Side-chain changes in a minibinder against a DUF4878 domain protein

The surface covered by the binder is a largely nonpolar stretch of helix, strand and loop, bordered by charged and polar side chains. It belongs to a DUF4878 domain-containing protein from Cyanophyceae. The binder is a 70-residue helical miniprotein that meets it mainly through its second and third helices.

Target sequence: MRRWLWVAVFLTSCGYAADSPEQAVREFLRYSPGSPTPSYSQIQSRLCNQMVEGVPLPQRILRLYDTLDDSELTVDYAGVNLTPQIQGNRATVTVTGAVKHTQKGVVTTKKLTGEDQVLTLIRTGGRWQICPH

Starting binder sequence: MSKKEEAEELFEELEEVLKEFAKKNPPSAVAPYKFIFENIKLVLERAKTDEKFEKVMEDIRILELILRSQ

Predicted structure:
Amino acid sequence: MRRWLWVAVFLTSCGYAADSPEQAVREFLRYSPGSPTPSYSQIQSRLCNQMVEGVPLPQRILRLYDTLDDSELTVDYAGVNLTPQIQGNRATVTVTGAVKHTQKGVVTTKKLTGEDQVLTLIRTGGRWQICPH
Amino acid sequence: MSKKEEAEELFEELEEVLKEFAKKNPPSAVAPYKFIFENIKLVLERAKTDEKFEKVMEDIRILELILRSQ
Repeated sequence: MRRWLWVAVFLTSCGYAADSPEQAVREFLRYSPGSPTPSYSQIQSRLCNQMVEGVPLPQRILRLYDTLDDSELTVDYAGVNLTPQIQGNRATVTVTGAVKHTQKGVVTTKKLTGEDQVLTLIRTGGRWQICPH
Repeated sequence: MSKKEEAEELFEELEEVLKEFAKKNPPSAVAPYKFIFENIKLVLERAKTDEKFEKVMEDIRILELILRSQ
């Protein structure tokens, strides 16, 4: 009886799910008007660390989203479909479906076809990151 | 010139910079910046105050810097 309890605790610890390219894209798309401003750590975890004029890209993106926020506009990607293609430590995610724009209770819908809406990701240290190059 | 007109001119410049970036880079490199560009466009289209136009112009300048530096 004690062996089974110890084994059960160990097995539940070993079954933790791994990260996915879809999760990385879902988190990136949440960086949108009407969503809480992400922390540097959140952005850094999902964007590869590229330098832009001597500053890391995640820091440039954080500054952008800190000023982009609009309390009257929401862009909601909950209705999009994420289609991954994974090959080793590289993946693409194609984004299709419906995006809802809400302003003062008025909802409009924009359709994503997947054309020019394919994100490239690289897995580094067990995490998937969007890497534009 | 009004703040609205300034922001619209700066946005037109950003659109041209993005178009040139897309000529030199594969679509997958452009895609994340295109999502950001569309968000800026939505905010600009709905902006009504000089304060909001100033904020959106800062976002335009940041994205333009990112695109021009690559």

All structures and changes in binding described here are computed, and none has been checked by experiment. Every mutation is in the binder, and each variant is compared with the parent sequence, meaning the best design up to that point.

Variant 1. Ser28Asn and Ile36Pro both alter helix 2, where Ser28 hydrogen-bonds to target Thr120 and Ile36 rests on target Phe28 and Leu64. Computed binding goes down sharply, and the variant has no reliable bound position. Proline in mid-helix may disrupt the backbone, although the effects of the two mutations cannot be separated.

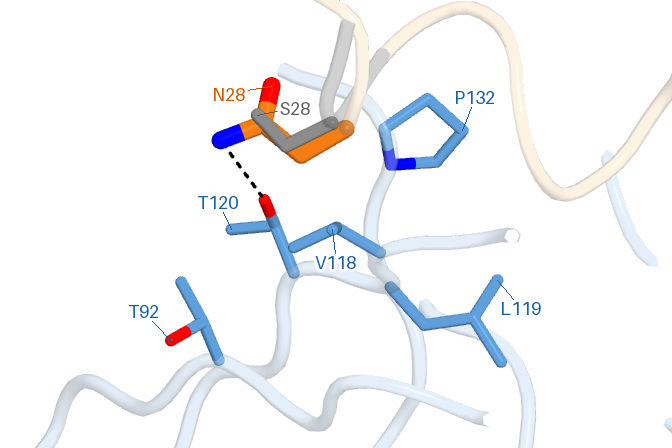
Ser28Asn near target Val118, Leu119 and Thr120, with the old side chain in gray, the new one in orange and target residues in blue. Only one of the repeated predictions is pictured each time, with dashes for its possible hydrogen bonds; the text follows the consensus of the predictions, so the two can differ.

Variant 2. Lys48Ala removes a positive charge from a binder loop, close to the equally positive target Lys104. Computed binding is essentially unchanged, and the parent sequence stays. Ala48 makes no lasting contact with the target. The repulsion is probably weak because both lysines can move in solvent.

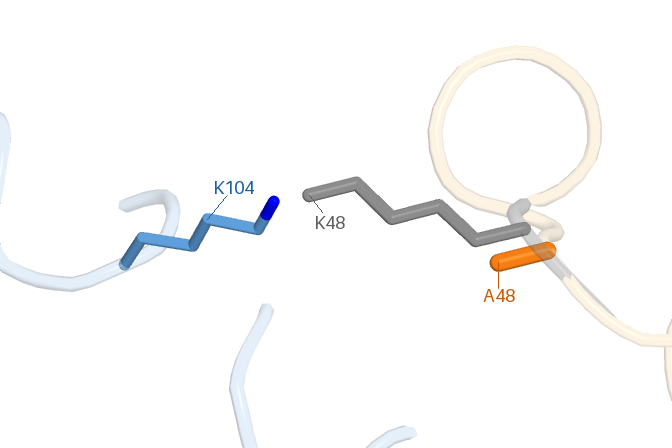
Lys48Ala beside target Lys104.

Variant 3. Glu58Met and Leu63Met lie in helix 3. Glu58 forms a salt bridge with target Arg63, while binder Leu63 only grazes target Leu64. The modelled interface deteriorates greatly, and no dependable arrangement of the complex emerges. Methionine cannot pair with arginine's charge, which may contribute, but either mutation could be responsible.

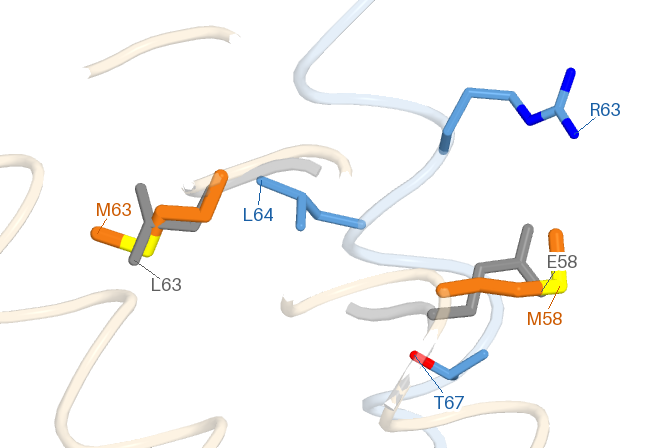
Glu58Met and Leu63Met with target Arg63, Leu64 and Thr67.

Variant 4. Ser28Leu replaces the hydrogen-bond partner of target Thr120. Arg46Trp replaces a side chain that lies against target Leu73 and Gln103 and hydrogen-bonds to the latter. The pair is predicted to impair binding severely, leaving the binder's placement uncertain. Large nonpolar groups may fit poorly at one or both of these polar contacts.

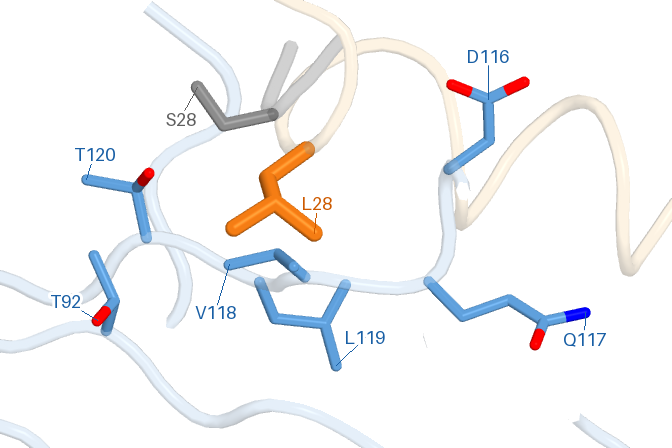
Ser28Leu near target Val118, Leu119 and Thr120, with the variant superimposed on the earlier design's pose.

Variant 5. Ser69Ala changes the end of helix 3, where serine brushes target Val52 and Glu53. The modelled interface is about as good as before, so the mutation is not kept. Ala69 settles against target Glu53 as binder Leu65 loses touch with it, and the exchange appears to cancel out.

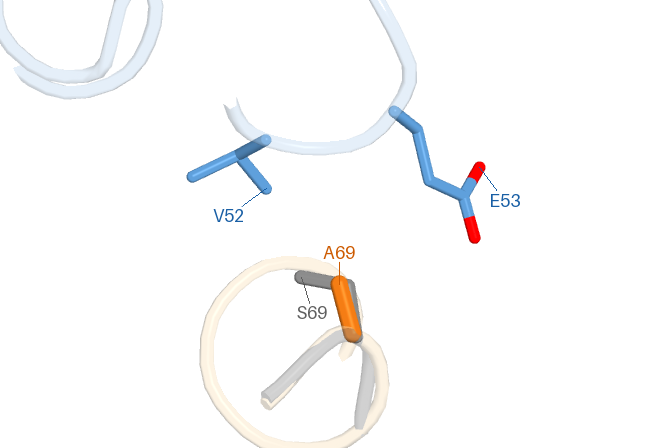
Ser69Ala next to target Val52 and Glu53.

Variant 6. Ala29Trp enlarges a helix 2 residue resting on target Pro132. Asp59Leu, in helix 3, replaces a residue that contacts target Leu64, Thr67 and Leu68, with hydrogen bonds to Thr67 and the Leu68 backbone. Computed binding goes down. Trp29 extends to target His133, and Leu59 keeps the packing without the hydrogen bonds, while binder Val43 loses target Leu68. Added bulk at either site may disturb how the helices sit.

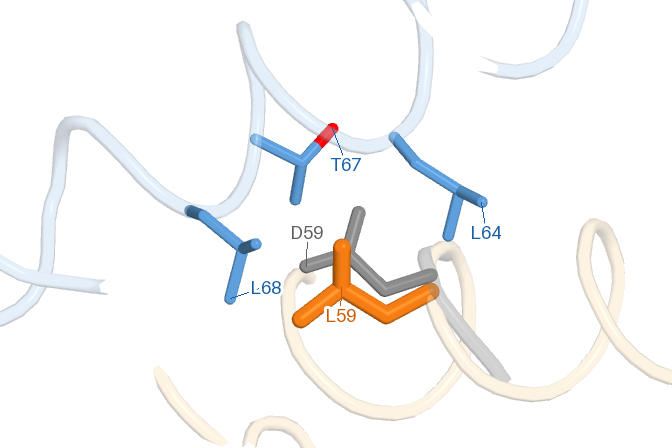
Asp59Leu against target Leu64, Thr67 and Leu68.

Variant 7. Ile36Val shortens by one carbon the side chain lying on target Phe28 and Leu64. This small change is predicted to impair binding greatly, and the complex no longer takes a trustworthy form. Since it is the only mutation, it suggests that isoleucine's full length is needed to fill this hydrophobic site. The loss of Ile36 could likewise account for variant 1.

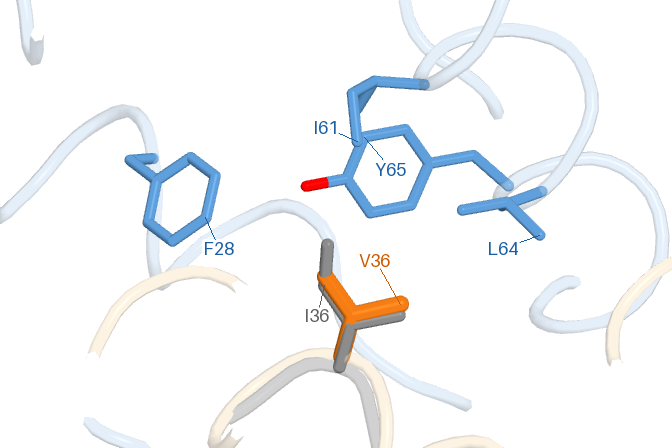
Ile36Val among target Phe28, Ile61, Leu64 and Tyr65.

Variant 8. Ala31Phe and Ser69Arg enlarge two lightly engaged residues. Ala31, in helix 2, skims target Asp116, Val118 and Leu119, and Ser69 skims target Val52 and Glu53. Computed binding falls a long way. Phe31 lies along target residues 117 to 119, and Arg69 forms a salt bridge with target Glu53. However, binder Pro32 loses target Ile130, and binder Phe35 loses target Val95 and Gln117. The new contacts, whichever mutation is responsible, seem to come at the expense of central packing.

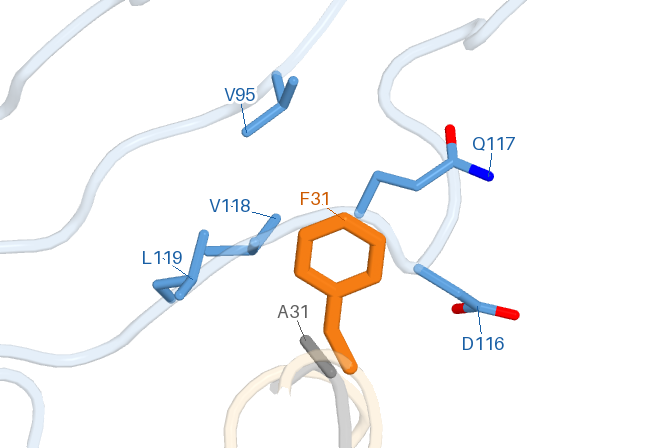
Ala31Phe beside target Asp116, Gln117, Val118 and Leu119.

Variant 9. Glu58Ser removes the salt bridge to target Arg63 with no accompanying mutation. The modelled interface deteriorates markedly. Ser58 makes only a glancing contact with target Thr67, and the packing shifts elsewhere: binder Tyr33 and Ile36 gain target Ile61, while binder Pro32 leaves target Ile130 and Pro132. Glutamate may therefore help position the whole binder, which would also fit variant 3.

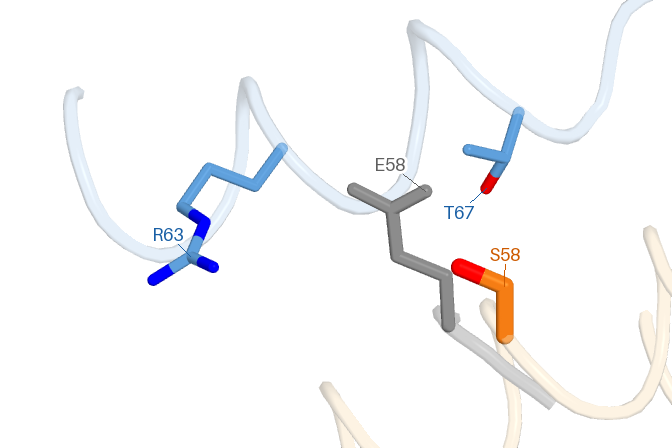
Glu58Ser near target Arg63 and Thr67.

Variant 10. Ala31Ser adds a hydroxyl where alanine lightly meets target Asp116, Val118 and Leu119. It is predicted to impair binding. Ser31 hydrogen-bonds to the backbone of target Asp116 and Val118 and touches Leu119, so the contacts alone do not explain the loss. The cost of stripping water from the hydroxyl, or serine's lower helix propensity, may outweigh these bonds.

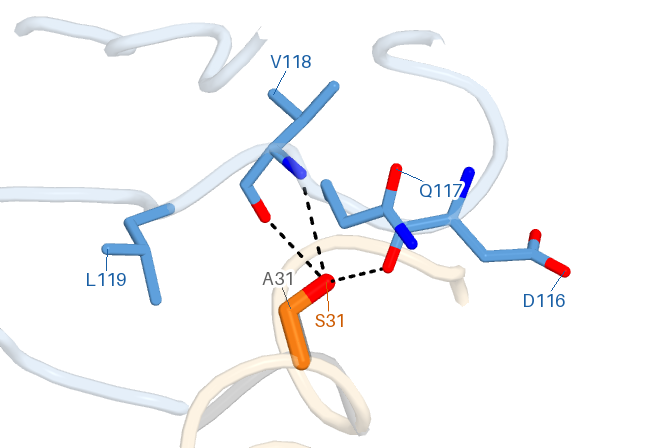
Ala31Ser alongside target Asp116, Val118 and Leu119.

Variant 11. Leu42Ile moves the branch point of a helix 2 side chain that rests on target His101. Computed binding goes up, and this variant becomes the parent sequence. Ile42 keeps His101 and also reaches target Leu73, while binder Asn39 gains a hydrogen bond to target Tyr77. The size of the residue is unchanged, so the benefit probably comes from a shape that engages more of the target's strands.

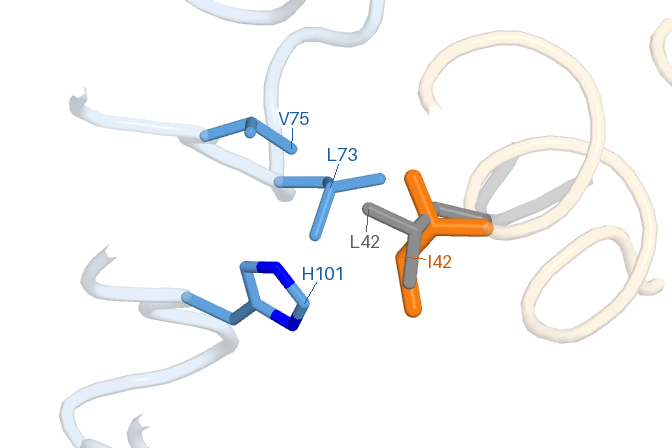
Leu42Ile with target Leu73, Val75 and His101.

Variant 12. Pro27Asn alters a helix 2 residue at the fringe of target Asp116 and Val118, and Ile42Leu reverses the mutation that contacts target Leu73 and His101. The modelled interface deteriorates steeply. Asn27 only grazes target Thr120, Leu42 no longer reaches Leu73, and binder Ala29 comes away from target Pro132. Variant 11 implies that the reversal explains part of the loss, and removing the rigid proline may add to it.

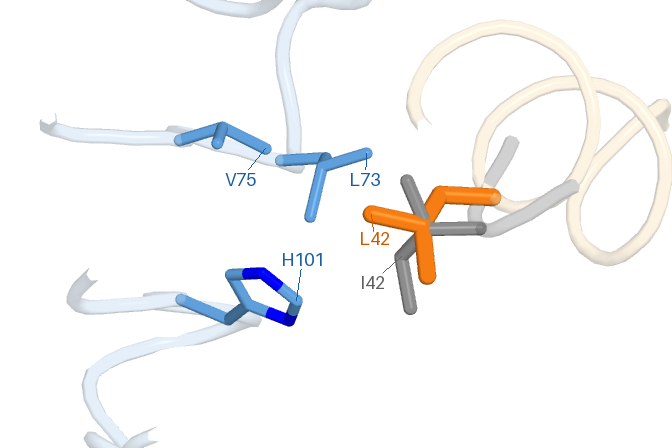
Ile42Leu with target Leu73, Val75 and His101.

Variant 13. Ala29Ser changes the residue on target Pro132. Asp59Gly removes the side chain that contacts target Leu64, Thr67 and Leu68 and hydrogen-bonds to the last two. Together they are predicted to improve binding, and both pass into the parent sequence. Ser29 stays on Pro132, whereas Gly59 has little contact with the target. Binder Ile40 now packs against target Leu64 and Leu68, and binder Lys52 hydrogen-bonds to the backbone of target Asp69. Glycine may make room for this closer nonpolar fit, as the leucine of variant 6 would not, but neither mutation is tested alone.

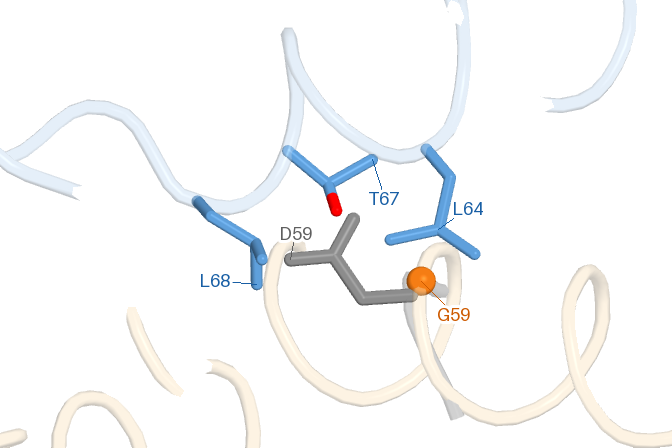
Asp59Gly facing target Leu64, Thr67 and Leu68.

Variant 14. Ser29Ala restores alanine against target Pro132, and Lys55Phe replaces a helix 3 residue at the edge of target Asp66 and Thr67. Computed binding holds about level, and neither mutation is retained. Ala29 keeps Pro132, Phe55 merely brushes Thr67, and binder Ile40 loses target Leu64. Either small residue seems acceptable at position 29. This points toward Gly59 as the source of the previous gain, though Phe55 clouds the comparison.

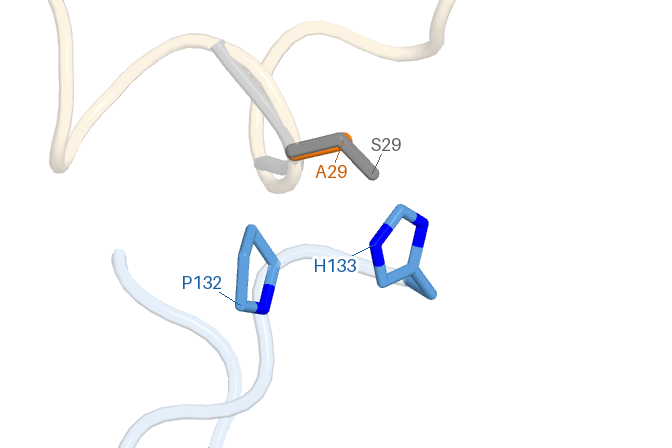
Ser29Ala near target Pro132 and His133.

Variant 15. Glu58Ala and Ile62Val trim two helix 3 residues. In the present parent sequence, Glu58 lies against target Thr67, without its earlier salt bridge, and Ile62 contacts target Arg60, Arg63 and Leu64. Computed binding goes down. Ala58 scarcely reaches Thr67, and Val62 loses Arg63. Thinner coverage of this target helix is a likely cause, though the share of each mutation is unknown.

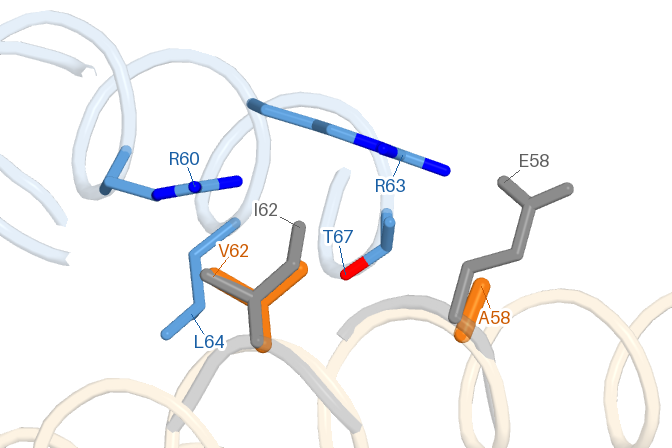
Glu58Ala and Ile62Val along target Arg60, Arg63, Leu64 and Thr67.

Variant 16. Ile42Asp puts a negative charge in place of a side chain now resting on target Leu73. The modelled interface neither improves nor deteriorates appreciably, and Ile42 stays. Asp42 contacts target Val75 and His101 and hydrogen-bonds to the histidine, while binder Lys52 loses its bond to target Asp69. A well-placed polar interaction can apparently substitute for isoleucine's packing here.

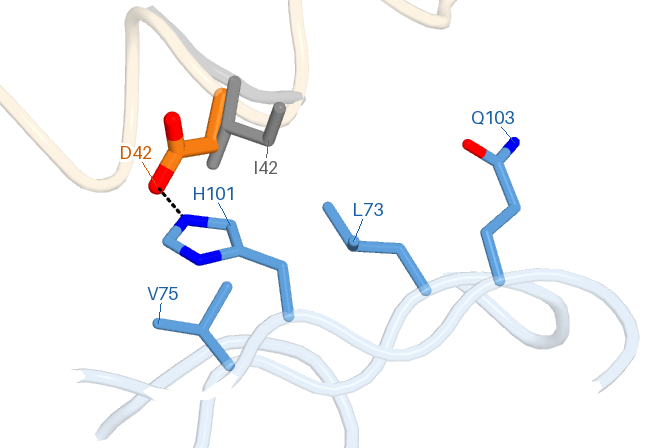
Ile42Asp among target Leu73, Val75 and His101.

Variant 17. Arg46Glu reverses the charge of a residue that now forms a salt bridge with target Glu72 and touches target Gln103. Computed binding hardly moves, so the parent sequence is retained. Glu46 lies against target Leu73 and Gln103, binder Val43 gains target Leu73, and binder Lys48 moves away from target Lys104. These adjustments may offset the lost salt bridge, suggesting that a long, flexible polar side chain of either charge will serve.

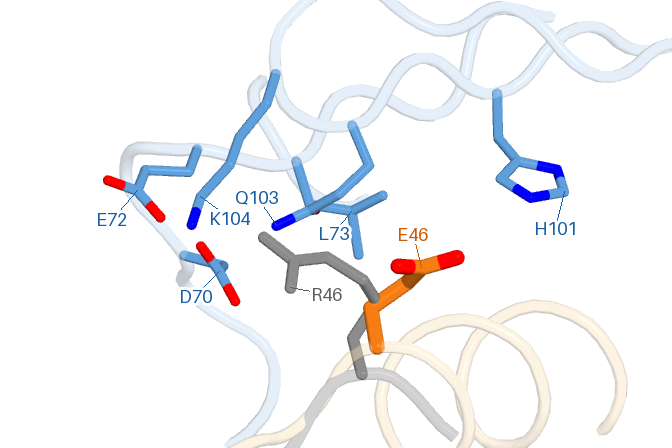
Arg46Glu near target Glu72, Leu73, Gln103 and Lys104.

Variant 18. Tyr33Ala removes a helix 2 ring that lies on target Pro132. Ile66Leu reshapes the helix 3 residue contacting target Val52, Leu57 and Arg60. The combination is predicted to impair binding substantially. Ala33 has no stable partner on the target, binder Pro32 also loses Pro132, and binder Ile40 loses target Leu64. Leu66 keeps its predecessor's contacts and adds target Ile61. The missing tyrosine is thus the likelier cause, although it is not isolated.

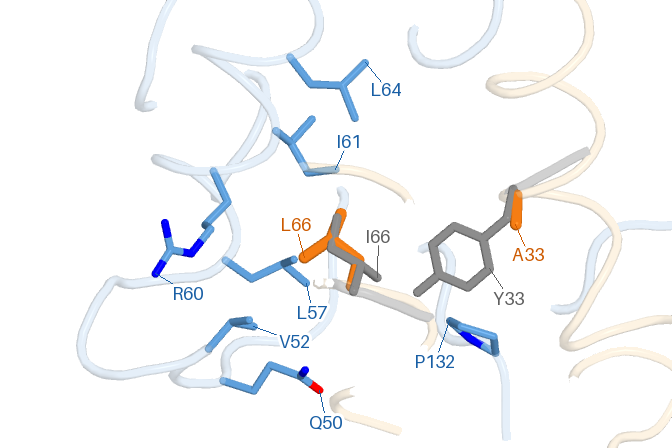
Tyr33Ala and Ile66Leu with target Val52, Leu57, Arg60, Ile61 and Pro132.

The best design overall is variant 13, which carries Ala29Ser, Leu42Ile and Asp59Gly. Its computed binding is far better than that of the starting design, and its interface is modelled with confidence.

Final binder sequence: MSKKEEAEELFEELEEVLKEFAKKNPPSSVAPYKFIFENIKIVLERAKTDEKFEKVMEGIRILELILRSQ

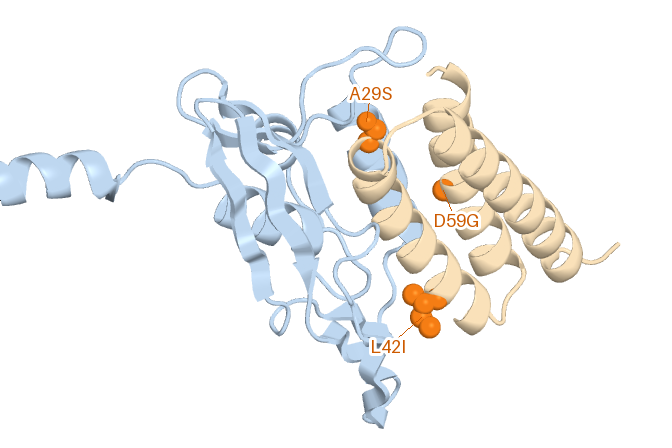
The whole final complex, with the target in pale blue, the binder in pale orange and the side chains that differ from the start as orange spheres.

For this target, the predictions favor a closely fitted nonpolar center on binder helix 2. Pro32, Phe35 and Ile36 cover the surface around target Phe28, Leu119 and Leu64, and position 36 has the clearest requirement, since even valine falls short of isoleucine. Binder Ile40 and Val43 extend this packing to target Leu68, while Ile62, Leu65 and Ile66 on helix 3 gather around target Arg60. Paired mutations suggest keeping Tyr33 on target Pro132 and Ser28 beside target Thr120.

The predictions also favor alanine at binder position 31, glutamate at 58, a small residue at 29 and probably glycine at 59. Position 42 does well with isoleucine reaching target Leu73 or aspartate bonding to target His101. Charge seems to matter little at binder positions 46 and 48. The changes to avoid are shortening Ile36, replacing Glu58, adding a hydroxyl at 31 and, less certainly, adding bulk at 28, 29, 31 or 59. A new hydrogen bond or salt bridge does not by itself ensure better predicted binding, especially when the central packing loosens.